Q: The target is sorbitol dehydrogenase from the Terrabacteria group: MNRLAGKRALITGGTSGIGLATAQRFVAEGARVLVTGVTPASIEEARQTLGGNVPVVQADARDLEAQRALVDRVREDFGQLDVAFLNAGVSDWRPFEEHTEESYDRLFDINVKSVFFLTQALRPLLANPSSVILNSSNSAHGGYGRSNAYAATKAAVGSLMRSWNADLLTAHGIRFNAISPGPVNTPLYAKIGIEDPAQQAAVLEAVSSGIPLGRMGTPEEIAEAVVYLASDASAFTVGQDLILDGGQTIL

The starting design is a 91-residue minibinder: MSERRKEFIEEIYEMLEKVKAVLEEEVEKYGSEVSMEYPMLFIGVFKMLISQYNKIFEENGEEPLSDEEAELLLEVLEKKIVKHLKKLLGI

Predicted complex (target, then binder):
């Protein structure tokens, strides 16, 4: 239960979904955690969920001033980092012909460019040893219709992961790994009046037919993999991309 | 059109409005971080409604929606949900 005892961790996109579940799990495992969010509403809710000892900082990926301020805050609060989960990103699934330069640039600016330059800026703060976990997608590994530009950004993250290990593992003790989630359930059915557990299960089954395991993952299931990659238990795991998709991509 | 078919259409429309309202709340709360998987998650609700009403139609001697008609309706609903979400996100 103290797999991350005393580790200093940054989680981007930590106010919702996988990021929030991971932040909660890191705290439960004894980590000192700082998370980022984008909107005031999500930031305030995350502060209430995570408690007063977890800073929640506003940092929009496309705002270079906010990214510099984030790095300064990490330096001030922690001095160094043991773990970074670079989870912030966006998806945009549409027919290939419907992408504009703007929608393309938004995907690449957020999912690739921001990750690149945040990693570069964090590098002097990353301890030896340290663990950086990147958020890819199972769409980077399969051919899913409408994923096109989005999937390309996630494949680019995988490529960066491998080259960064070549550049930084021996020189600085920084190991990079990734997770590639498939569909993850964020159930909102009660908000639309579907509160009966049997009805909720039927709805989820209906949308999970393409997943061999027969269901979507949960944010908590993904968070467990990130805890492993953040912990010393994974010290021999380098340059790996864990596909967490119930078999959707390879079966 | 029968009263049961009118009730079905009405329920589909009412559920679509509930889904749109939830999407508005999620975008206000999370902005660009909102999950684009939401349209897929909500389509399951419409699959459930179609199944429920097809049973009602059959029990009352009315023709159920064919598989082709159901898939067309679901496709239209998904496009409406995706269009609404993209509008909220400005994309």
């Amino acid at each position: 239960m103290n797999r991350l005892a005393g580790k200093r961790a940054l989680i981007t996109g930590g106010t919702s979904g996988i990021g929030l579940a991971t932040a909660q799990r890191f705290v439960a495992e004894g980590a000192r955690v700082l998370v980022t969010g984008v909107t005031p509403a999500s930031i305030e809710e995350a502060r209430q969920t995570l408690g007063g000892n977890v800073p929640v900082v506003q940092a929009d990926a496309r705002d270079l001033e906010a990214q510099r301020a984030l790095v300064d805050r990490v330096r001030e609060d922690f001095g160094q980092l043991d773990v970074a989960f670079l989870n912030a990103g966006v998806s945009d699934w549409r027919p290939f012909e419907e992408h504009t330069e703007e929608s393309y640039d938004r995907l690449f600016d957020i999912n690739v460019k921001s990750v690149f330059f945040l990693t570069q800026a964090l590098r002097p703060l990353l301890a030896n040893p340290s663990s950086v976990i990147l958020n890819s997608s199972n769409s980077a590994h399969g051919g899913y219709g409408r994923s096109n530009a989005y999937a390309a950004t996630k494949a680019a993250v995988g490529s960066l992961m491998r080259s960064w290990n070549a550049d930084l593992l021996t020189a600085h003790g920084i190991r990079f790994n990734a997770i590639s989630p498939g569909p993850v359930n964020t159930p909102l059915y009660a908000k639309i009046g579907i509160e009966d557990p049997a009805q909720q299960a039927a709805v989820l089954e209906a949308v999970s037919s393409g997943i061999p395991l027969g269901r979507m993952g949960t944010p908590e299931e993904i968070a467990e993999a990130v805890v492993y990659l953040a912990s010393d238990a994974s010290a021999f795991t380098v340059g790996q991309d864990l596909i967490l998709d119930g078999g959707q991509t390879i079966l | 059109m029968s009263e049961r078919r009118k009730e079905f259409i009405e329920e589909i429309y009412e559920m679509l409005e509930k889904v749109k309202a939830v999407l508005e709340e999620e975008v206000e709360k999370y902005g660009s971080e909102v999950s684009m998987e939401y349209p897929m998650l909500f389509i399951g609700v419409f699959k459930m409604l179609i199944s429920q009403y097809n049973k009602i139609f059959e029990e009352n001697g009315e023709e159920p929606l064919s598989d082709e008609e159901a898939e067309l309706l679901l496709e239209v609903l998904e496009k409406k949900i995706v269009k609404h979400l993209k509008k909220l996100l400005g994309i």

Where do the two meet?

A: The binder's first helix lies against target L188, K191 and I192, and reaches S42 and E45. The following loop passes target V38 and S91, the second helix covers target Y189, V203 and M216, and the third approaches target R94. These structures and all the effects on binding are computed, and however plausible, none is measured.

Q: The first trial is E33Y/L41I. What happens?

A: Binder E33, in the loop, touches target V38, while L41, in the second helix, meets target M216 and makes a backbone hydrogen bond to Y189. Predicted affinity is about unchanged, so the start remains the parent sequence, the best so far and the basis for comparison. Y33 adds target A61, G89, V90 and I110 and hydrogen-bonds to D60, but I41 only rests against Y189. Gains and losses may cancel.

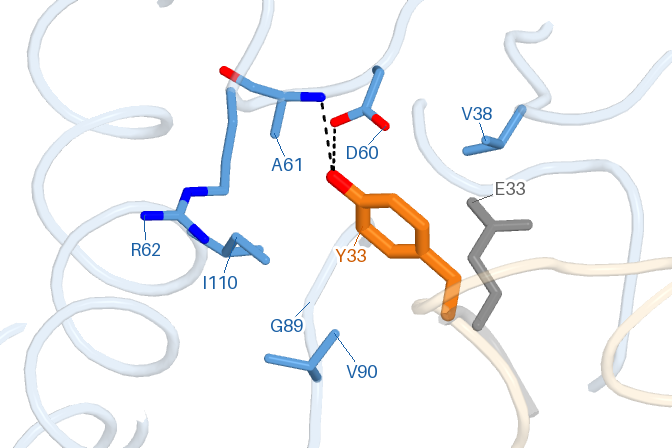
E33Y is shown with the old side chain gray, the new one orange, and target residues including V38, D60 and V90 blue. In every panel, a dashed line is a polar contact in that particular model; the text goes by what most predictions agree on, which may be fewer bonds.

Q: What about V45M?

A: Binder V45, in the second helix, sits among target Y189, I192 and V203. The variant is predicted to bind more weakly and is dropped. It cannot be placed reliably on the target, so poor fit of the longer side chain is only a guess.

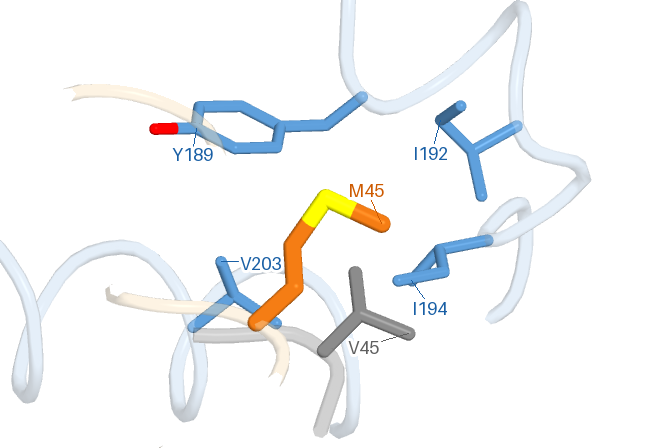
V45M is shown with target Y189, I192, I194 and V203.

Q: And E78Y?

A: Binder E78, in the third helix, only grazes target R146. Predicted binding hardly moves, and the parent sequence stays. The tyrosine finds no lasting partner, which suggests a peripheral position.

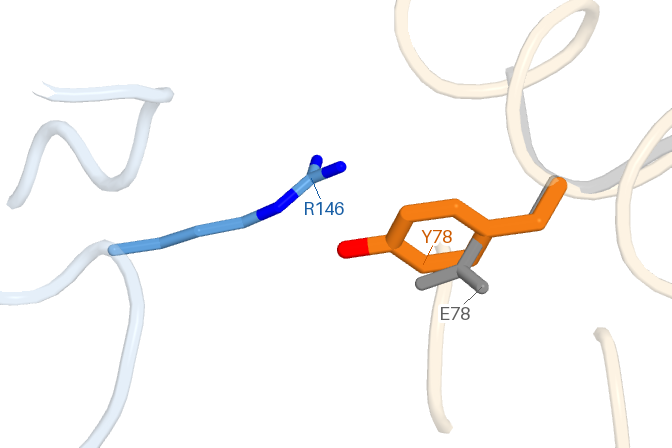
E78Y is shown beside target R146.

Q: How does L41F/K86R fare?

A: Binder L41 contacts target Y189 and M216, and K86, in the third helix, lies against the likewise positive target R94. Predicted affinity rises, and both mutations enter the parent sequence. F41 keeps the leucine's contacts and spreads onto target V184, N185 and T186, while R86 adds a salt bridge to target E98. Broader packing by the ring, the new charge pair or both could be responsible.

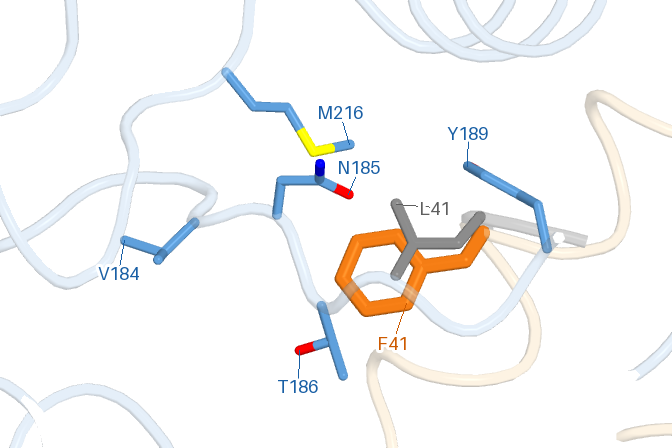
L41F is shown with target V184, N185, T186, Y189 and M216.

Q: What does V22I do?

A: Binder V22, in the first helix, rests on target K191 and I192. The mutation is computed to be roughly neutral and is not kept. Isoleucine touches the same residues, so its extra carbon seems to add little.

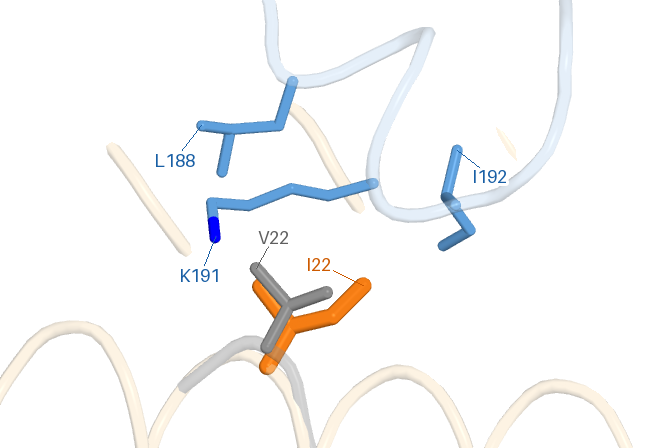
V22I is shown with target L188, K191 and I192.

Q: And E33V/V45M?

A: Binder E33 touches target V38, and V45 now nestles among target Y189, I192, I194 and V203. The pair is expected to hurt and is set aside. V33 only skims the target, and M45 loses target Y189. Since V45M is also computed to be unfavorable alone, this hydrophobic patch probably prefers the compact valine.

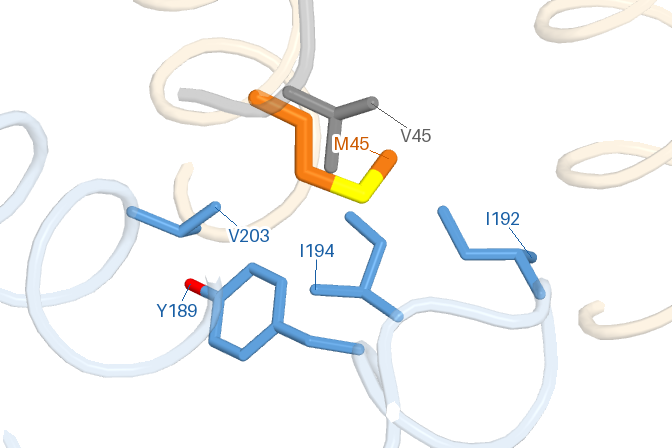
V45M is shown amid target Y189, I192, I194 and V203.

Q: What comes of S32W/E37M?

A: Binder S32, in the loop, brushes target V90 and R106, and E37, in the second helix, scarcely reaches target S91 and W93. This variant is predicted to bind more tightly and becomes the parent sequence. W32 lies against target V38, A61, R62, V90 and I110 and hydrogen-bonds to D60, while M37 settles on target W93. Tryptophan offers both a broad nonpolar face and a hydrogen-bond donor, which plausibly suits this site, though the trial does not separate the mutations.

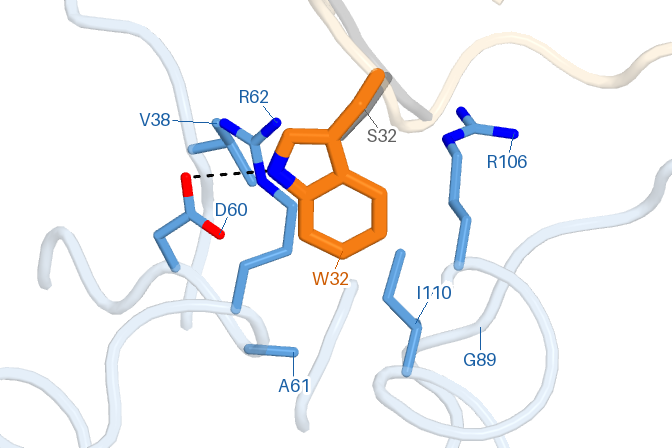
S32W is shown with target residues including V38, D60, R62 and I110.

Q: How about E26W/F41Y?

A: Binder E26, in the first helix, touches target L188 and forms a salt bridge with K191. Binder F41 covers target V184, T186, Y189 and M216. Predicted affinity falls, so neither mutation is kept. W26 retains target L188 but loses the salt bridge, and Y41 hydrogen-bonds to the backbone of target V184 but packs less widely. Either loss could explain the result.

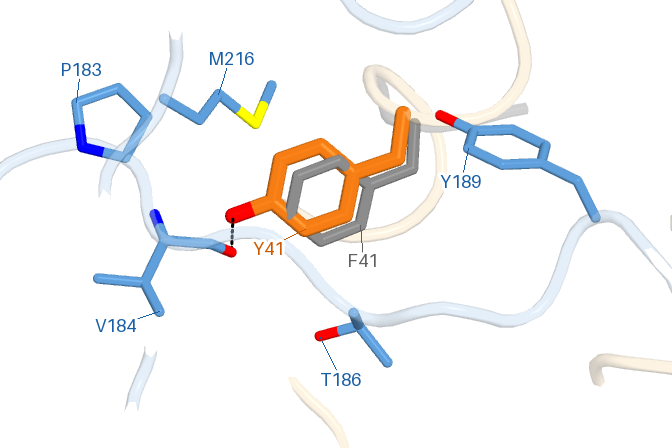
F41Y is shown with target P183, V184, T186, Y189 and M216.

Q: What happens with E28F/E33K?

A: Binder E28, in the first helix, grazes target T39, and E33 lies on target V38. The variant is predicted to bind far worse and is discarded. Both new side chains keep the same neighbors, and although binder K47 loses a hydrogen bond to the backbone of target A206, the contacts do not explain so large a drop. The charge reversal might contribute.

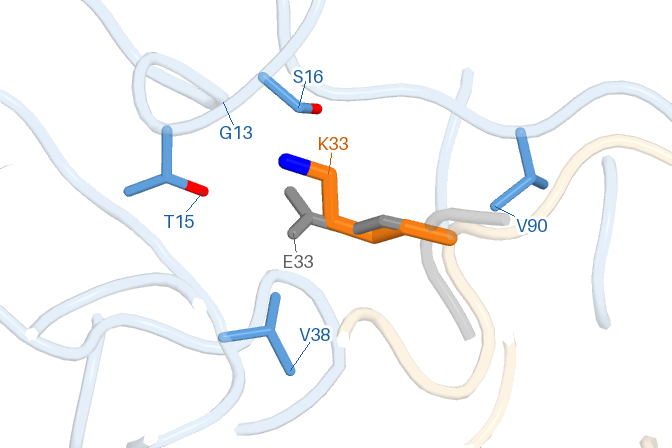
E33K is shown with target G13, T15, S16, V38 and V90.

Q: And E28M/W32K?

A: Binder E28 is marginally in touch with target T39, while W32 occupies the site around target V38, D60 and I110. The pair is computed to be unfavorable, leaving the parent sequence in place. M28 has no stable contact, and K32 forms a salt bridge with target D60 but gives up the ring's packing. A charge pair is apparently no substitute for filling that space.

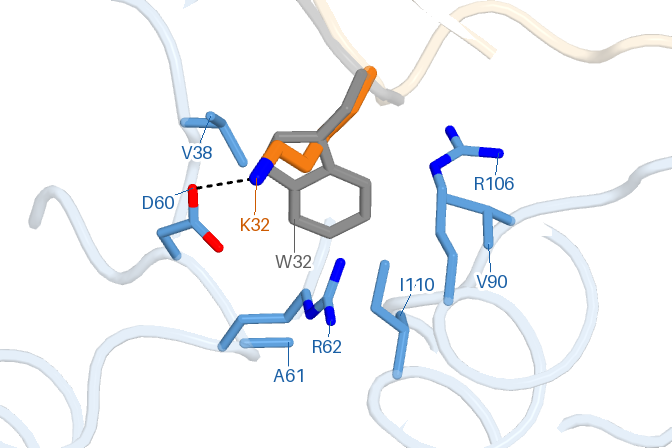
W32K is shown with target residues including V38, D60, V90 and I110.

Q: What does M37D/E78D do?

A: Binder M37 leans on target W93, and in this parent sequence E78 has a salt bridge with target R146. Predicted affinity stays about level, and the mutations are not carried forward. Both short aspartates fall almost out of reach of those partners. Neither contact seems essential, which hints that W32 matters more than M37 in the earlier gain.

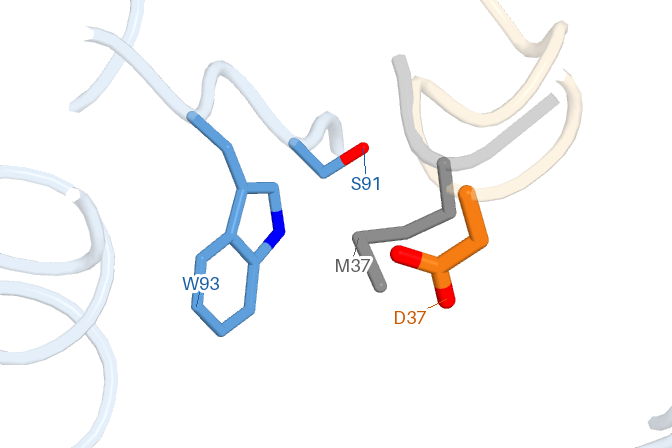
M37D is shown with target S91 and W93.

Q: What about E17P?

A: Binder E17, in the first helix, has no persistent contact with the target. The mutation is expected to help, and it joins the parent sequence. Proline makes no steady contact either. Elsewhere, binder M40 gains target V207, and F41 gains target L188 and L204 but loses its hydrogen bond to Y189. Binder M15 and V22 leave target I192. Proline tends to bend or break helices, so it may shift how the binder sits, but the cause is uncertain.

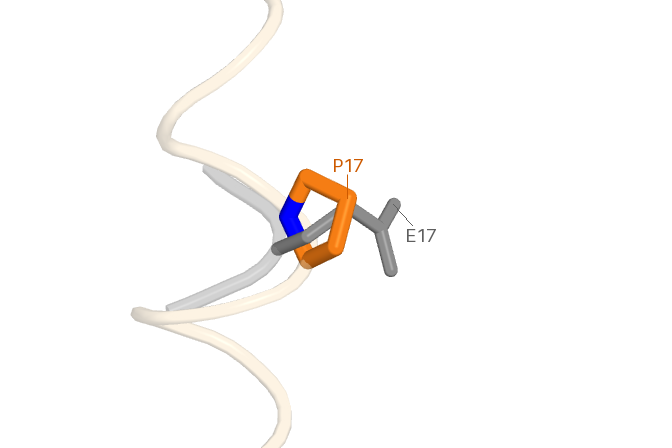
E17P is shown with no target residue near enough to draw.

Q: What comes of V19R/E33D?

A: Binder V19, in the first helix, rests on target I192, and E33 still touches target V38. Predicted affinity falls sharply, and the parent sequence is retained. No dependable arrangement of the complex emerges, so the new contacts are unknown. A long, charged arginine may sit poorly against the nonpolar isoleucine, or the shorter aspartate may unsettle the loop, but the trial cannot tell these apart.

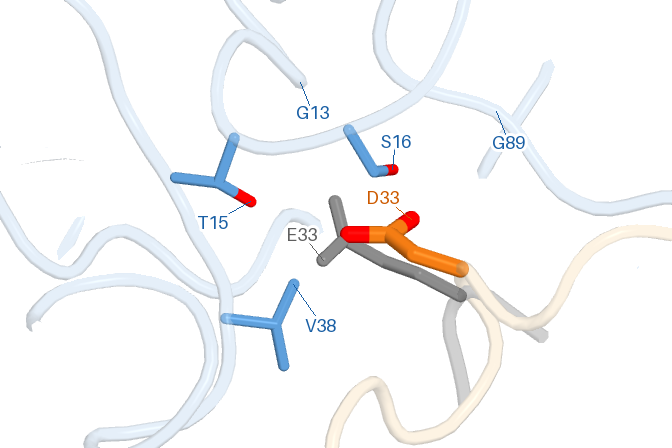
E33D is shown with target G13, T15, S16, V38 and G89.

Q: How does K29R fare?

A: Binder K29, in the first helix, makes a backbone hydrogen bond to target T39, touches S42 and forms a salt bridge with E45. Predicted binding is much the same, so the lysine stays. Arginine preserves these interactions while coming near the positive target K191, suggesting that either basic residue serves.

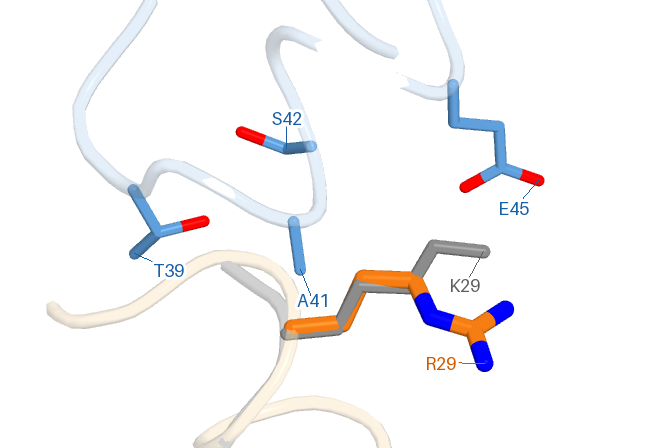
K29R is shown with target T39, A41, S42 and E45.

Q: Which design comes out best overall?

A: The one carrying E17P/S32W/E37M/L41F/K86R, which is predicted to bind far better than the start and has a confidently modelled interface: MSERRKEFIEEIYEMLPKVKAVLEEEVEKYGWEVSMMYPMFFIGVFKMLISQYNKIFEENGEEPLSDEEAELLLEVLEKKIVKHLRKLLGI

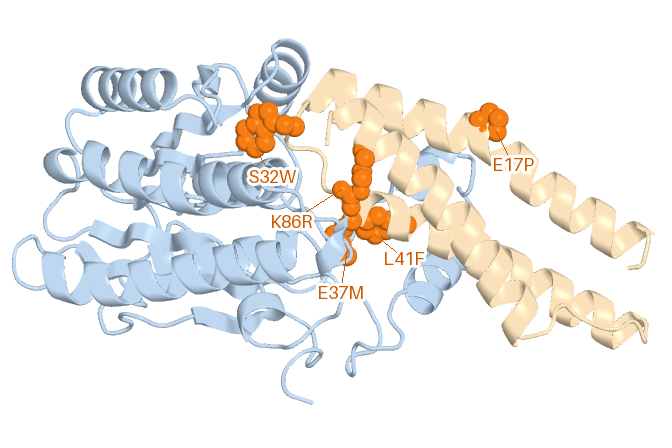
The whole final complex is shown with the target pale blue, the binder pale orange and the side chains that differ from the start as orange spheres.

Q: What does this target want from a binder?

A: The predictions favor aromatic side chains at two binder positions, though each arrives alongside another mutation. Tryptophan at 32 fills the space by target V38, V90 and I110 and hydrogen-bonds to D60, while phenylalanine at 41 spreads across target T186, Y189 and M216. A compact valine suits binder position 45, among target Y189, I192 and V203. Proline at 17 is also favored, apparently through an indirect effect.

Around these, the best design pairs binder E26 with target K191, binder K29 with target E45, and binder R86 with target D92 rather than its earlier partner E98. Binder positions 22, 29, 37 and 78 tolerate the alternatives tried.

The predictions argue most directly against methionine at 45. From paired mutations, and so less certainly, they also disfavor arginine at 19, tryptophan at 26, lysine at 32 and tyrosine at 41. Glutamate is the safer choice at 28 and 33, since no variant replacing either is predicted to bind better.